Antibody substitutions against a Wolbachia leucine-rich repeat protein

The target is a leucine-rich repeat domain-containing protein from Wolbachia, and the sequence used here may be just one domain of it. Its binding site spans a helix, a short strand and the neighbouring loops.

Target sequence: MNFSEYVKENKLFLTNVRVDINQLISFLQENKNITELSLENCHIGDEGAKALADGNLTNLTLLDLNSNHIG

Starting antibody Fv: VH: QVHLVQSGAEVKEPGSSVTVSCKASGGSFGLYAFSWVRQAPGQGLEWMGGIRPAFGTTTSAQRFQGRVTFTADESTTTVYMDLSSLRSDDTAVYYCARENNKHLTIYIFSISVDFGSWGQGTLVTVSS VL: EIVMTQSPATLSLSSGERATLSCRASRSVGNNLAWYQQKPGQAPRLLIYDASTRATGFSARFAGSGSGTEFTLTISSLQSEDSAIYYCQQTRRGTPSTFGQGTKVEIK

Backbone model:
């Protein structure tokens, strides 16, 4: 997936897609101008939430995880 | 559903310190804020502050600044509250609570959140 | 600091009556307002969040309303299991969170 197509200014917005969480984390680590991440209905789950938490994503200020079945 | 299990009751001398632990299981740990709320006998709820483990964000209520520390251990999914220089009016039940996971948005630098899950409470008694 | 003031302190009603609980903020909190129910010997339980969204496991008899500085919790057709202390909490971003002092609801 080409994540840069879904970037507008400081925001990355993905909707209704399955995301390779490790590729997403790598992209965010390489693009620290992105401070807001929205993952609507992207099948993140608890495992994906843990991966995001472990991703050292220190530039993020806002995280929208709508409809991802996170407990 | 996340479940929060706290350490057992403690009896402490004035001037000492206490650490209360809160282990989270059955849900997500790192992204959500954990807060501590205390309740003196017969009294209301008092927000003390908390931590967002993955980001290291901490905030404490003004009246506890300098006496309270919040930490997290991601490997054991446990958050801790340390309260020092204990006084008799610190006698209370201390609750841990986790951020409500029904919100659409996580504001990473804010600990001011509502709580969807609560621990069972830990009675800390400071002898007079 | 945002001070949350609840009224009345105690609300004593008969079964089946409508209970109206008030919560007032010293500054605007938008819709960042939650309500909790606490029964003796138990932890608080989230009842309402975002001023009006009912948490899972609570009957439609519970309704939250308001925004800004004035908020109301209504319990239609009060039942014996509703006897508890109810707390409001403001969660405005950028400020420490605070609770109201509570309203005790009793069944006569």
């Amino acid at each position: 997936m080409n994540f840069s197509e879904y970037v507008k200014e400081n925001k990355l917005f993905l909707t209704n897609v399955r995301v390779d969480i490790n590729q997403l984390i790598s992209f965010l680590q390489e693009n620290k101008n992105i401070t807001e991440l929205s993952l609507e209905n992207c099948h993140i789950g608890d495992e994906g939430a843990k991966a995001l938490a472990d991703g050292n994503l220190t530039n993020l200020t806002l995280l929208d995880l709508n409809s991802n079945h996170i407990g | 559903q996340v479940h929060l299990v706290q350490s057992g009751a403690e009896v402490k001398e004035p001037g000492s310190s206490v650490t209360v632990s809160c282990k989270a299981s059955g849900g997500s740990f790192g992204l959500y804020a954990f807060s501590w709320v205390r309740q003196a006998p017969g009294q209301g709820l008092e927000w003390m502050g908390g931590i967002r483990p993955a980001f290291g964000t901490t905030t404490s209520a003004q009246r506890f600044q300098g006496r309270v520390t919040f930490t997290a251990d991601e490997s054991t999914t446990t958050v801790y509250m340390d309260l020092s220089s204990l006084r008799s009016d610190d006698t209370a039940v201390y609750y841990c609570a986790r951020e409500n996971n029904k919100h659409l948005t996580i504001y990473i630098f804010s600990i001011s959140v509502d709580f969807g899950s609560w621990g069972q409470g830990t009675l800390v008694t400071v002898s007079s | 600091e945002i001070v949350m003031t609840q009224s009345p302190a105690t609300l004593s009603l008969s079964s089946g009556e409508r209970a109206t609980l008030s919560c007032r903020a010293s500054r605007s909190v938008g819709n960042n307002l939650a309500w909790y129910q606490q029964k003796p010997g138990q932890a608080p339980r989230l009842l309402i969040y975002d001023a009006s969204t009912r948490a899972t496991g609570f009957s439609a008899r519970f309704a939250g309303s308001g925004s800004g500085t004035e908020f109301t919790l209504t319990i239609s057709s009060l039942q014996s299991e509703d006897s508890a202390i109810y707390y409001c909490q403001q969660t405005r971003r950028g400020t420490p969170s605070t609770f109201g002092q509570g309203t005790k609801v009793e069944i006569k």

Numbering runs sequentially along each chain, without an antibody numbering scheme. In the starting model, CDR-H3 of VH runs beside the target strand, making backbone hydrogen bonds to Thr61, Leu63 and Leu65. CDR-H1 and CDR-H2 meet the helix around target Ala53, while CDR-H1 and CDR-H3 share the chain's end, Ile70 and Gly71. All structures and binding changes here are computed predictions, and none is a measurement.

1. What does VH T57V do to the starting design? The result is expected to be a stronger binder and becomes the current lead. The substitution trades a hydroxyl for a methyl group in CDR-H2. Neither residue makes a lasting contact with the target, so the contacts do not explain the gain.

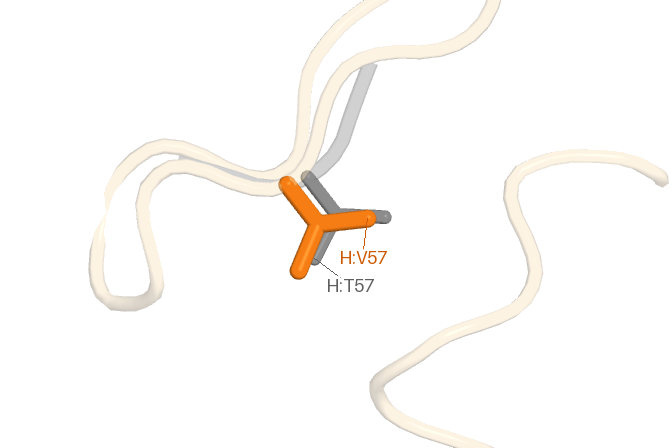
VH T57V, with the old side chain gray and the new one orange; target residues, blue in close-ups, are too distant to appear here. These views use one predicted model apiece and draw its polar contacts as dashes; the discussion ignores those that don't recur across predictions.

2. How does VH G30K/L104F compare? It is expected to be a much weaker binder, so the lead stands. VH Lys30 forms a salt bridge with target Asp54, and VH Phe104 bonds to the backbone of target Leu65. However, VH Ser28 loses its hydrogen bond to target Asp46, while VH Leu31 and Ile106 lose their packing against target Leu52 and Leu63, respectively. These losses may outweigh the new contacts.

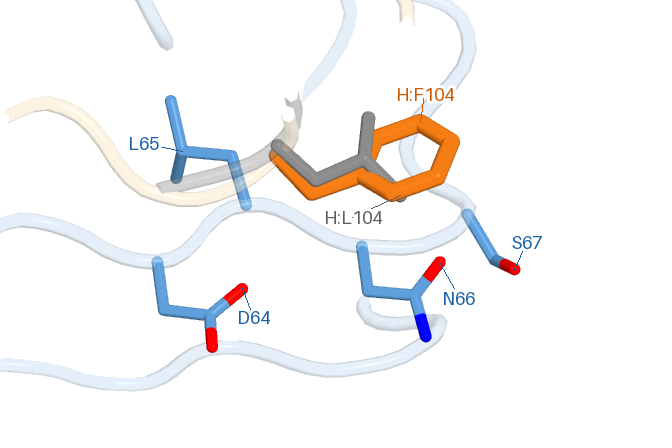
VH L104F beside target Asp64, Leu65, Asn66 and Ser67.

3. What happens with VH F55L/L104D? A far weaker binder is expected, and the pair is dropped. In the lead, VH Phe55 grazes target Leu57 and VH Leu104 rests against target Asn66. The variant cannot be placed reliably on the target, so the effects of removing the ring and adding a charge remain unresolved.

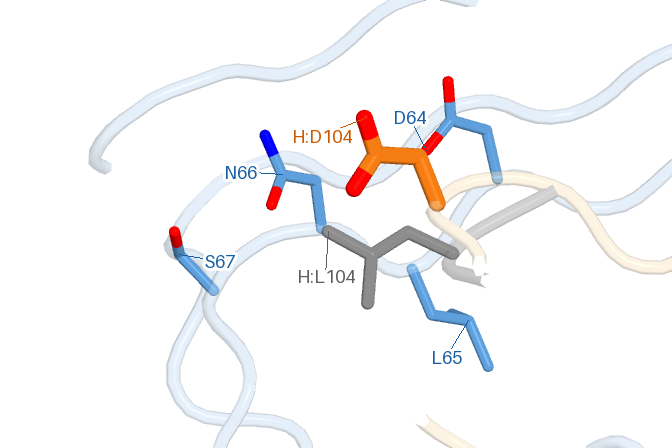
VH L104D with the target stretch from Asp64 to Ser67.

4. How does VH F55G/N101W fare? This design is also expected to be a much weaker binder than the current lead. It removes the VH Phe55 side chain and puts a bulky indole in place of VH Asn101, which hydrogen-bonds to the backbone of target Ile70. No dependable binding arrangement emerges, and either substitution could be responsible.

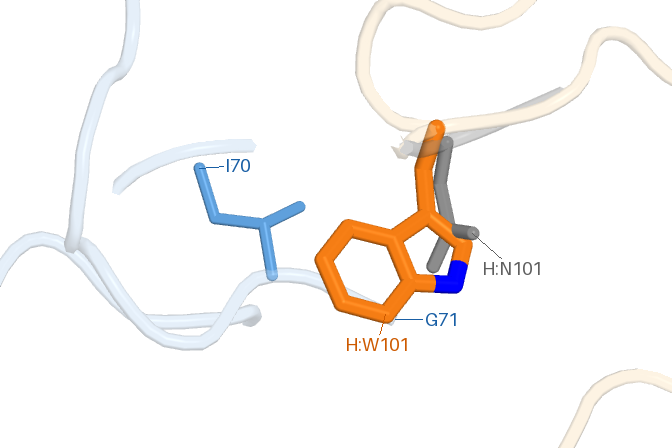
VH N101W laid onto the earlier design's pose, near target Ile70 and Gly71.

5. What follows from VH H103K/T105R? A stronger binder is expected, and both substitutions join T57V in the current lead. VH Arg105 keeps threonine's contact with target Leu62 and adds a salt bridge to target Asp64. VH Lys103 brushes target Asn66, where histidine had no steady partner. Arginine's long, positively tipped side chain plausibly suits the adjacent leucine and acid, though neither substitution is tested alone.

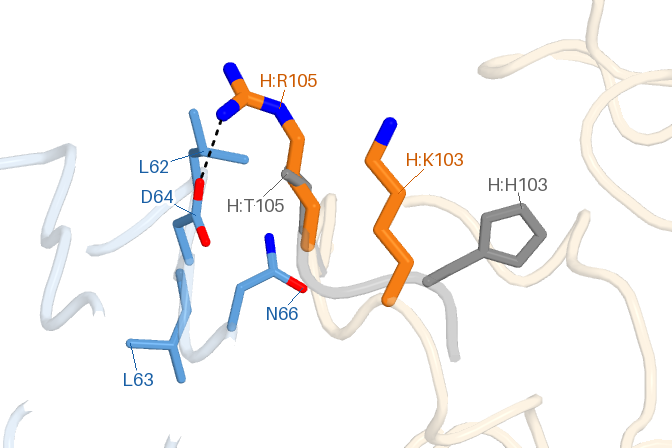
VH H103K/T105R facing target Leu62, Leu63, Asp64 and Asn66.

6. What is the effect of VH N101S/I108L? The design is expected to be a much weaker binder and is set aside. VH Leu108 keeps isoleucine's contacts with target Leu60 and Thr61. The shorter VH Ser101 loses the hydrogen bond to target Ile70, and VH Ser28 and Tyr32 lose bonds to target Asp46 and Gly71, respectively. Asparagine's reach may help organize this region.

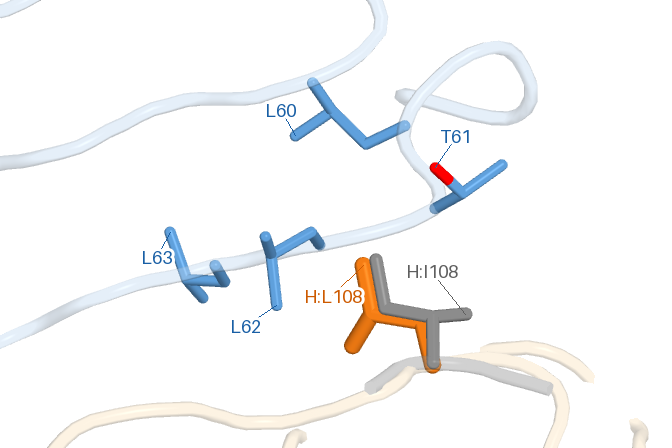
VH I108L against target Leu60, Thr61, Leu62 and Leu63.

7. Does VH S28Q/R98K change the prediction? Yes, a weaker binder is expected, leaving the lead in place. VH Gln28 lies against target Ala49 but gives up serine's hydrogen bonds to target Asp46 and Gly71. VH Lys98 also lacks arginine's bond to the Gly71 backbone. The new packing seems a poor exchange for these polar contacts.

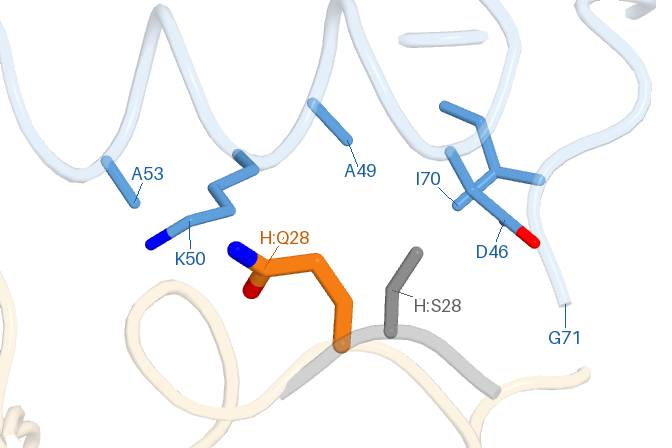
VH S28Q among target residues including Asp46, Ala49 and Gly71.

8. What about VH I106M/I108L? It is expected to be about as strong a binder as the current lead, which is retained. VH Met106 extends its packing from target Leu63 to Leu65, and VH Leu108 adds contact with target Leu63. Both keep their backbone hydrogen bonds. These positions appear to accept some hydrophobic variation without profiting from the extra contact.

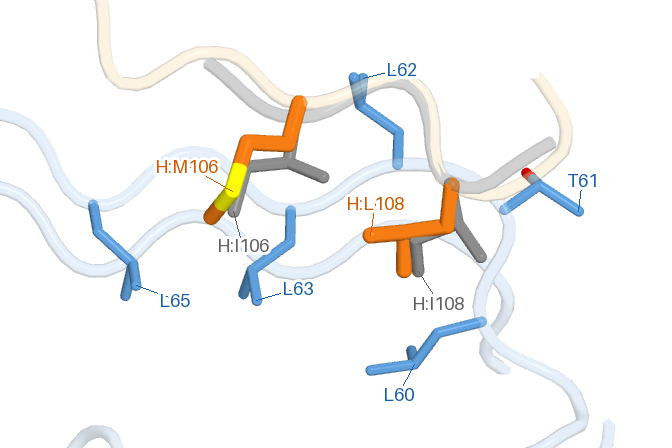
VH I106M/I108L alongside target Leu60 to Leu63 and Leu65.

9. How does VH F55E/K103H turn out? A much weaker binder is expected, with no trustworthy placement on the target, and the lead stays. VH His103 restores a residue that earlier leads tolerated, while VH Glu55 puts a charge where phenylalanine skimmed target Leu57. Every Phe55 replacement so far accompanies an uncertain pose, suggesting that the ring matters, although each comes with another substitution.

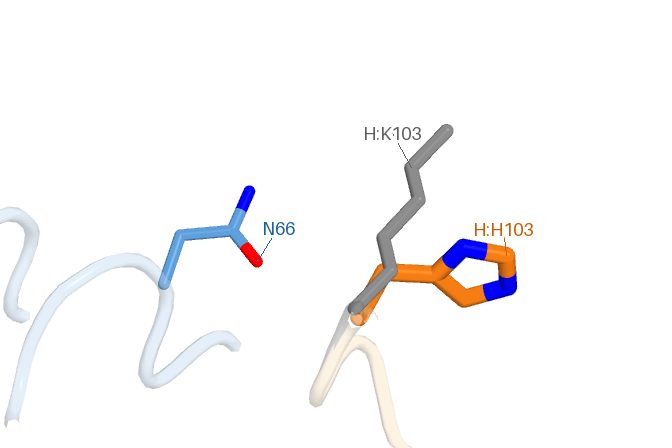
VH K103H near target Asn66.

10. What does VH S110D/D114A bring? It is expected to be a weaker binder and is not kept. Neither CDR-H3 position steadily touches the target before or after. Elsewhere, VH Leu31 loses contact with target Leu52, and VH Tyr32 and Asn101 lose their packing and hydrogen bond at target Ile70. Moving the negative charge may alter the loop's shape and so act indirectly.

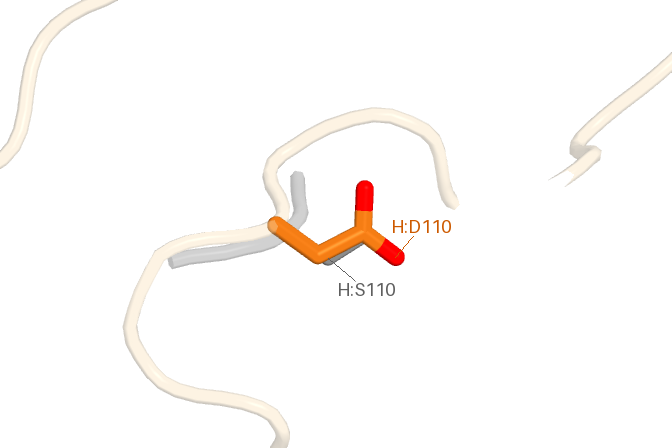
VH S110D, with no target residue near enough to draw.

11. What happens with VH Y107I alone? The expectation is a weaker binder, so tyrosine stays. Its ring lies against target Leu62, whereas isoleucine only skims target Thr61 and Leu62. The salt bridge between VH Arg105 and target Asp64 also disappears. A broad ring probably covers this face of the strand better than a compact, branched side chain.

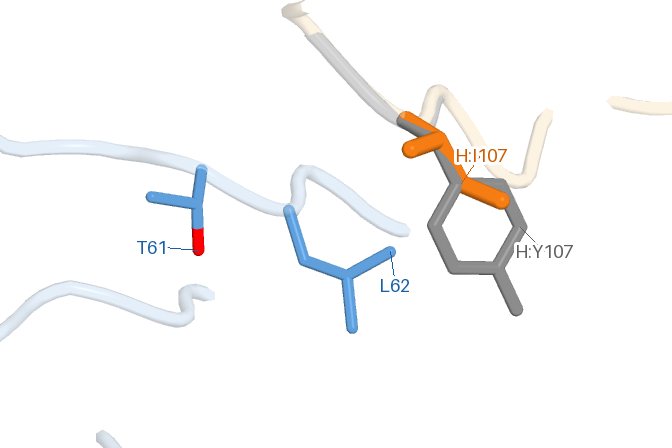
VH Y107I next to target Thr61 and Leu62.

12. How does VH L104G/F109Y compare with the current lead? It is expected to be a stronger binder and takes over as the lead. VH Gly104 gives up leucine's packing against target Leu65 and Ile70 but keeps the backbone bond to Leu65. VH Tyr109 sits against target Thr61, as phenylalanine did. The contacts do not explain the improvement, which could come from either substitution.

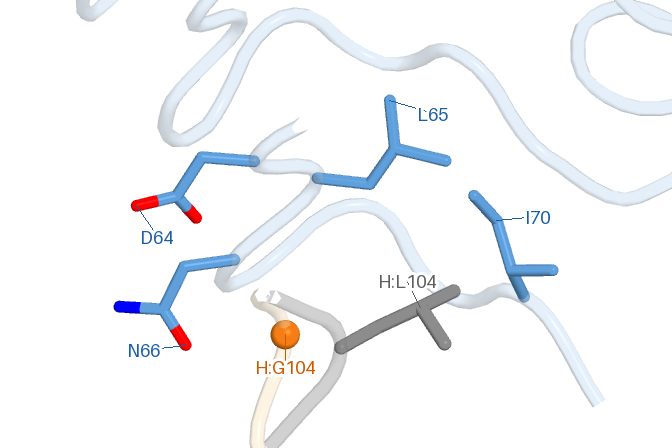
VH L104G with target Asp64, Leu65, Asn66 and Ile70.

13. What comes of VH S28N? A weaker binder is expected, and serine is retained. Asparagine preserves the backbone bond to target Gly71 but loses the hydrogen bond to target Asp46, and VH Leu31 slips away from target Leu52. Serine's small hydroxyl seems to fit a geometry that the larger amide cannot match.

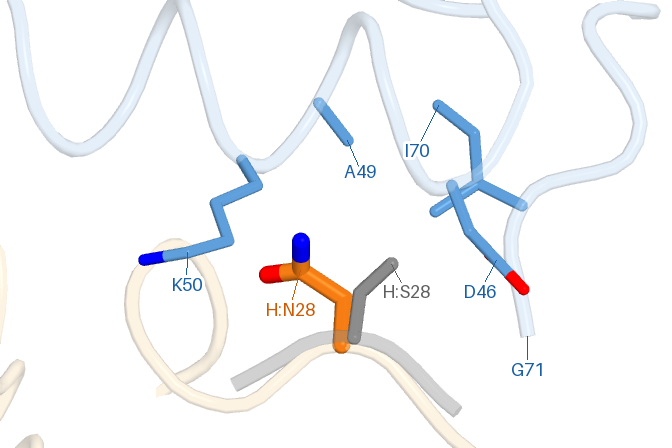
VH S28N near target Asp46, Ala49, Lys50, Ile70 and Gly71.

14. Where does VH Y32L/G104Q land? It is expected to be a weaker binder than the current lead. VH Leu32 loses tyrosine's packing against target Ile70 and only grazes Gly71. VH Gln104 keeps the backbone bond to target Leu65 and adds contact with Asn66. The cost could lie in the missing ring, the loss of glycine's flexibility, or both.

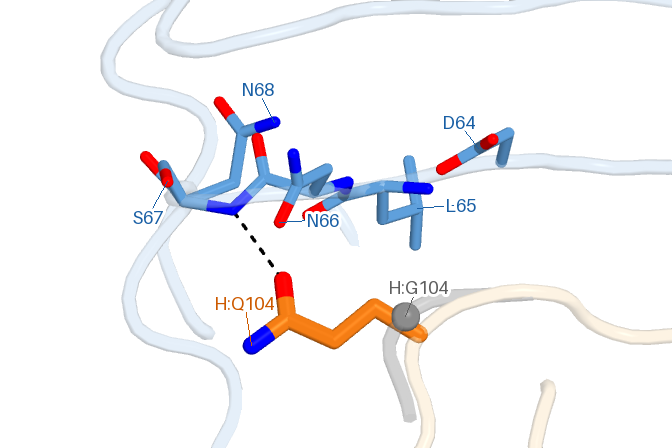
VH G104Q beside the target segment from Asp64 to Asn68.

15. What results from VH G27I/G30R? A far weaker binder is expected, and both glycines stay. VH Ile27 meets target Asp46, and VH Arg30 forms a salt bridge with target Asp54. Meanwhile, VH Ser28 and Arg98 lose their bonds to target Gly71, and VH Leu31 loses target Leu52. As in design 2, added bulk may displace CDR-H1 even while a charge pair forms.

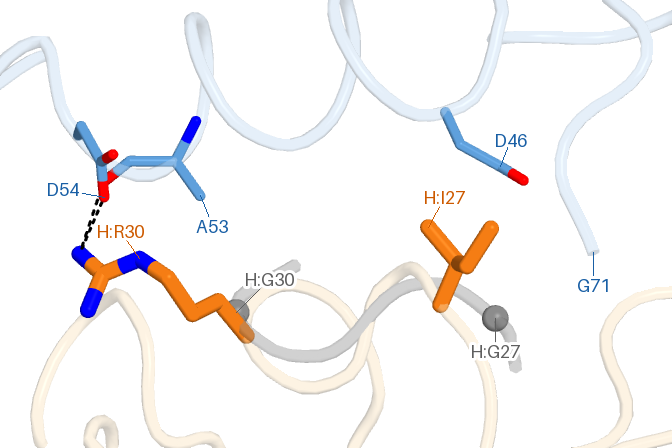
VH G27I/G30R with target Asp46, Ala53, Asp54 and Gly71.

16. How does the design respond to VH I106T/Y107P? It is expected to be a much weaker binder, has no reliable pose and is discarded. In the lead, VH Ile106 and Tyr107 cover target Leu63 and Leu62, respectively. Threonine offers less hydrophobic surface, and proline restricts the backbone, so together they may disrupt pairing with the target strand.

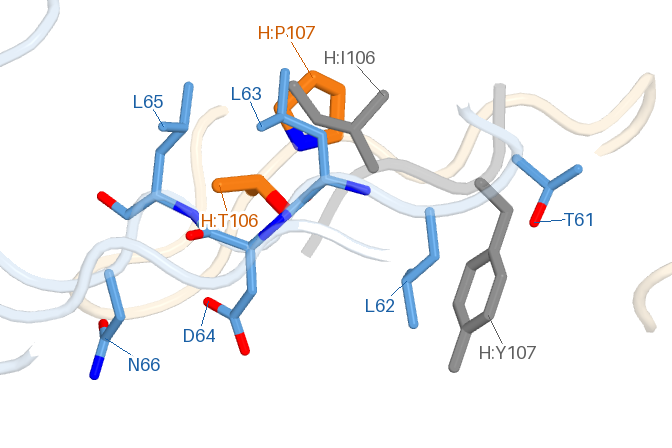
VH I106T/Y107P laid onto the earlier design's pose, along target Thr61 to Asn66.

17. What does exchanging isomers in VH L31I/I106L do? It gives a design expected to be a weaker binder, and the lead holds. VH Leu106 preserves the backbone bond and packing at target Leu63. VH Ile31 retains only target Ala53, where leucine also reached Ala49, Leu52 and Leu63. Branching closer to the backbone probably fits this hydrophobic patch less well, though that substitution is not isolated.

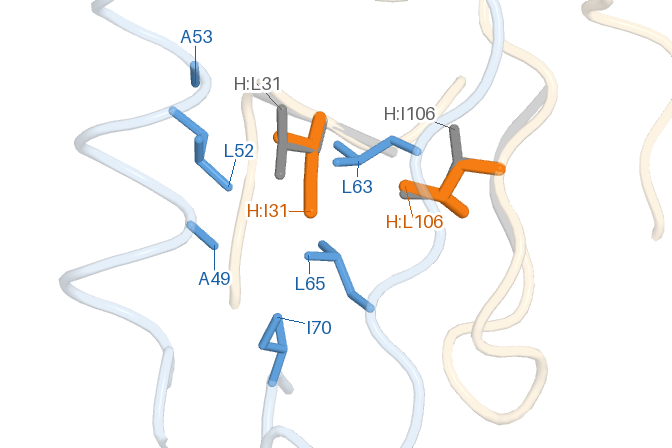
VH L31I/I106L among target Ala49, Leu52, Ala53, Leu63, Leu65 and Ile70.

18. What is the outcome of VH A54G/R98K? A weaker binder is expected, so neither substitution is kept. VH Gly54 lacks the methyl group that rested on target Ala53. VH Lys98 keeps the bond to target Gly71 this time, unlike in design 7, but VH Ser28 loses its bond to target Asp46. Reduced contact along the helix may account for the decline.

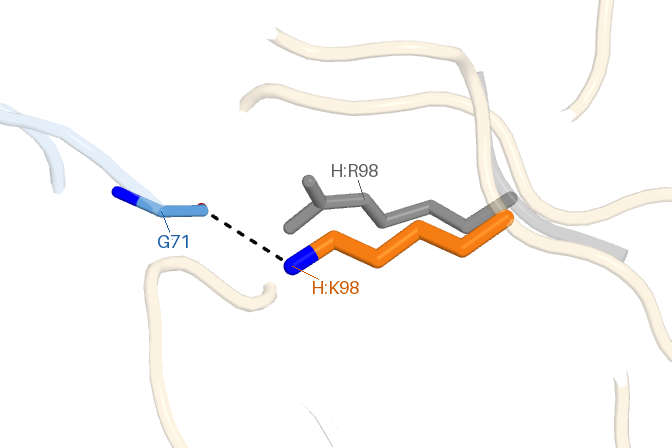
VH R98K near target Gly71.

The best overall is design 12, which carries VH T57V/H103K/L104G/T105R/F109Y with VL unchanged. It is expected to be a much stronger binder than the starting antibody, and its interface is modelled with confidence.

Final sequences: VH: QVHLVQSGAEVKEPGSSVTVSCKASGGSFGLYAFSWVRQAPGQGLEWMGGIRPAFGVTTSAQRFQGRVTFTADESTTTVYMDLSSLRSDDTAVYYCARENNKKGRIYIYSISVDFGSWGQGTLVTVSS VL: EIVMTQSPATLSLSSGERATLSCRASRSVGNNLAWYQQKPGQAPRLLIYDASTRATGFSARFAGSGSGTEFTLTISSLQSEDSAIYYCQQTRRGTPSTFGQGTKVEIK

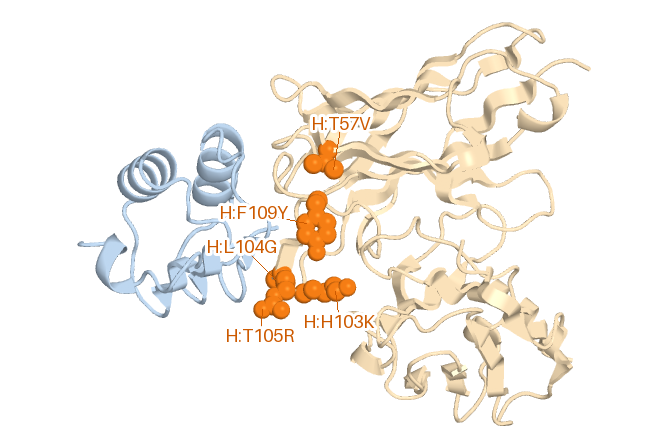
The whole final complex, with the target pale blue, the binder pale orange and side chains that differ from the start shown as orange spheres.

Against this target, the predictions favor a CDR-H3 that pairs with the strand, with backbone bonds from VH positions 104, 106 and 108 to target Leu65, Leu63 and Thr61. Glycine suffices at 104, while 106 and 108 suit hydrophobic side chains. VH Tyr107 supplies a ring over target Leu62, VH Arg105 a positive charge for target Asp64, and VH position 109 an aromatic contact with target Thr61. VH Val57 is favored without any steady contact.

At the helix, the predictions favor small, polar VH Ser28 for target Asp46, VH Leu31 for the hydrophobic patch around target Leu52, and VH Ala54 against target Ala53. The target's terminal Ile70 and Gly71 are best served by the ring of VH Tyr32 and the hydrogen-bond donors VH Arg98 and Asn101.

The predictions argue against larger residues at VH 28, bulky replacements for VH Gly27 and Gly30, removing the ring at VH 55 or 107, and putting threonine and proline into the middle of the paired segment. Most of these cautions rest on paired substitutions, so they are firmest for Ser28 and Tyr107, each of which is also changed alone.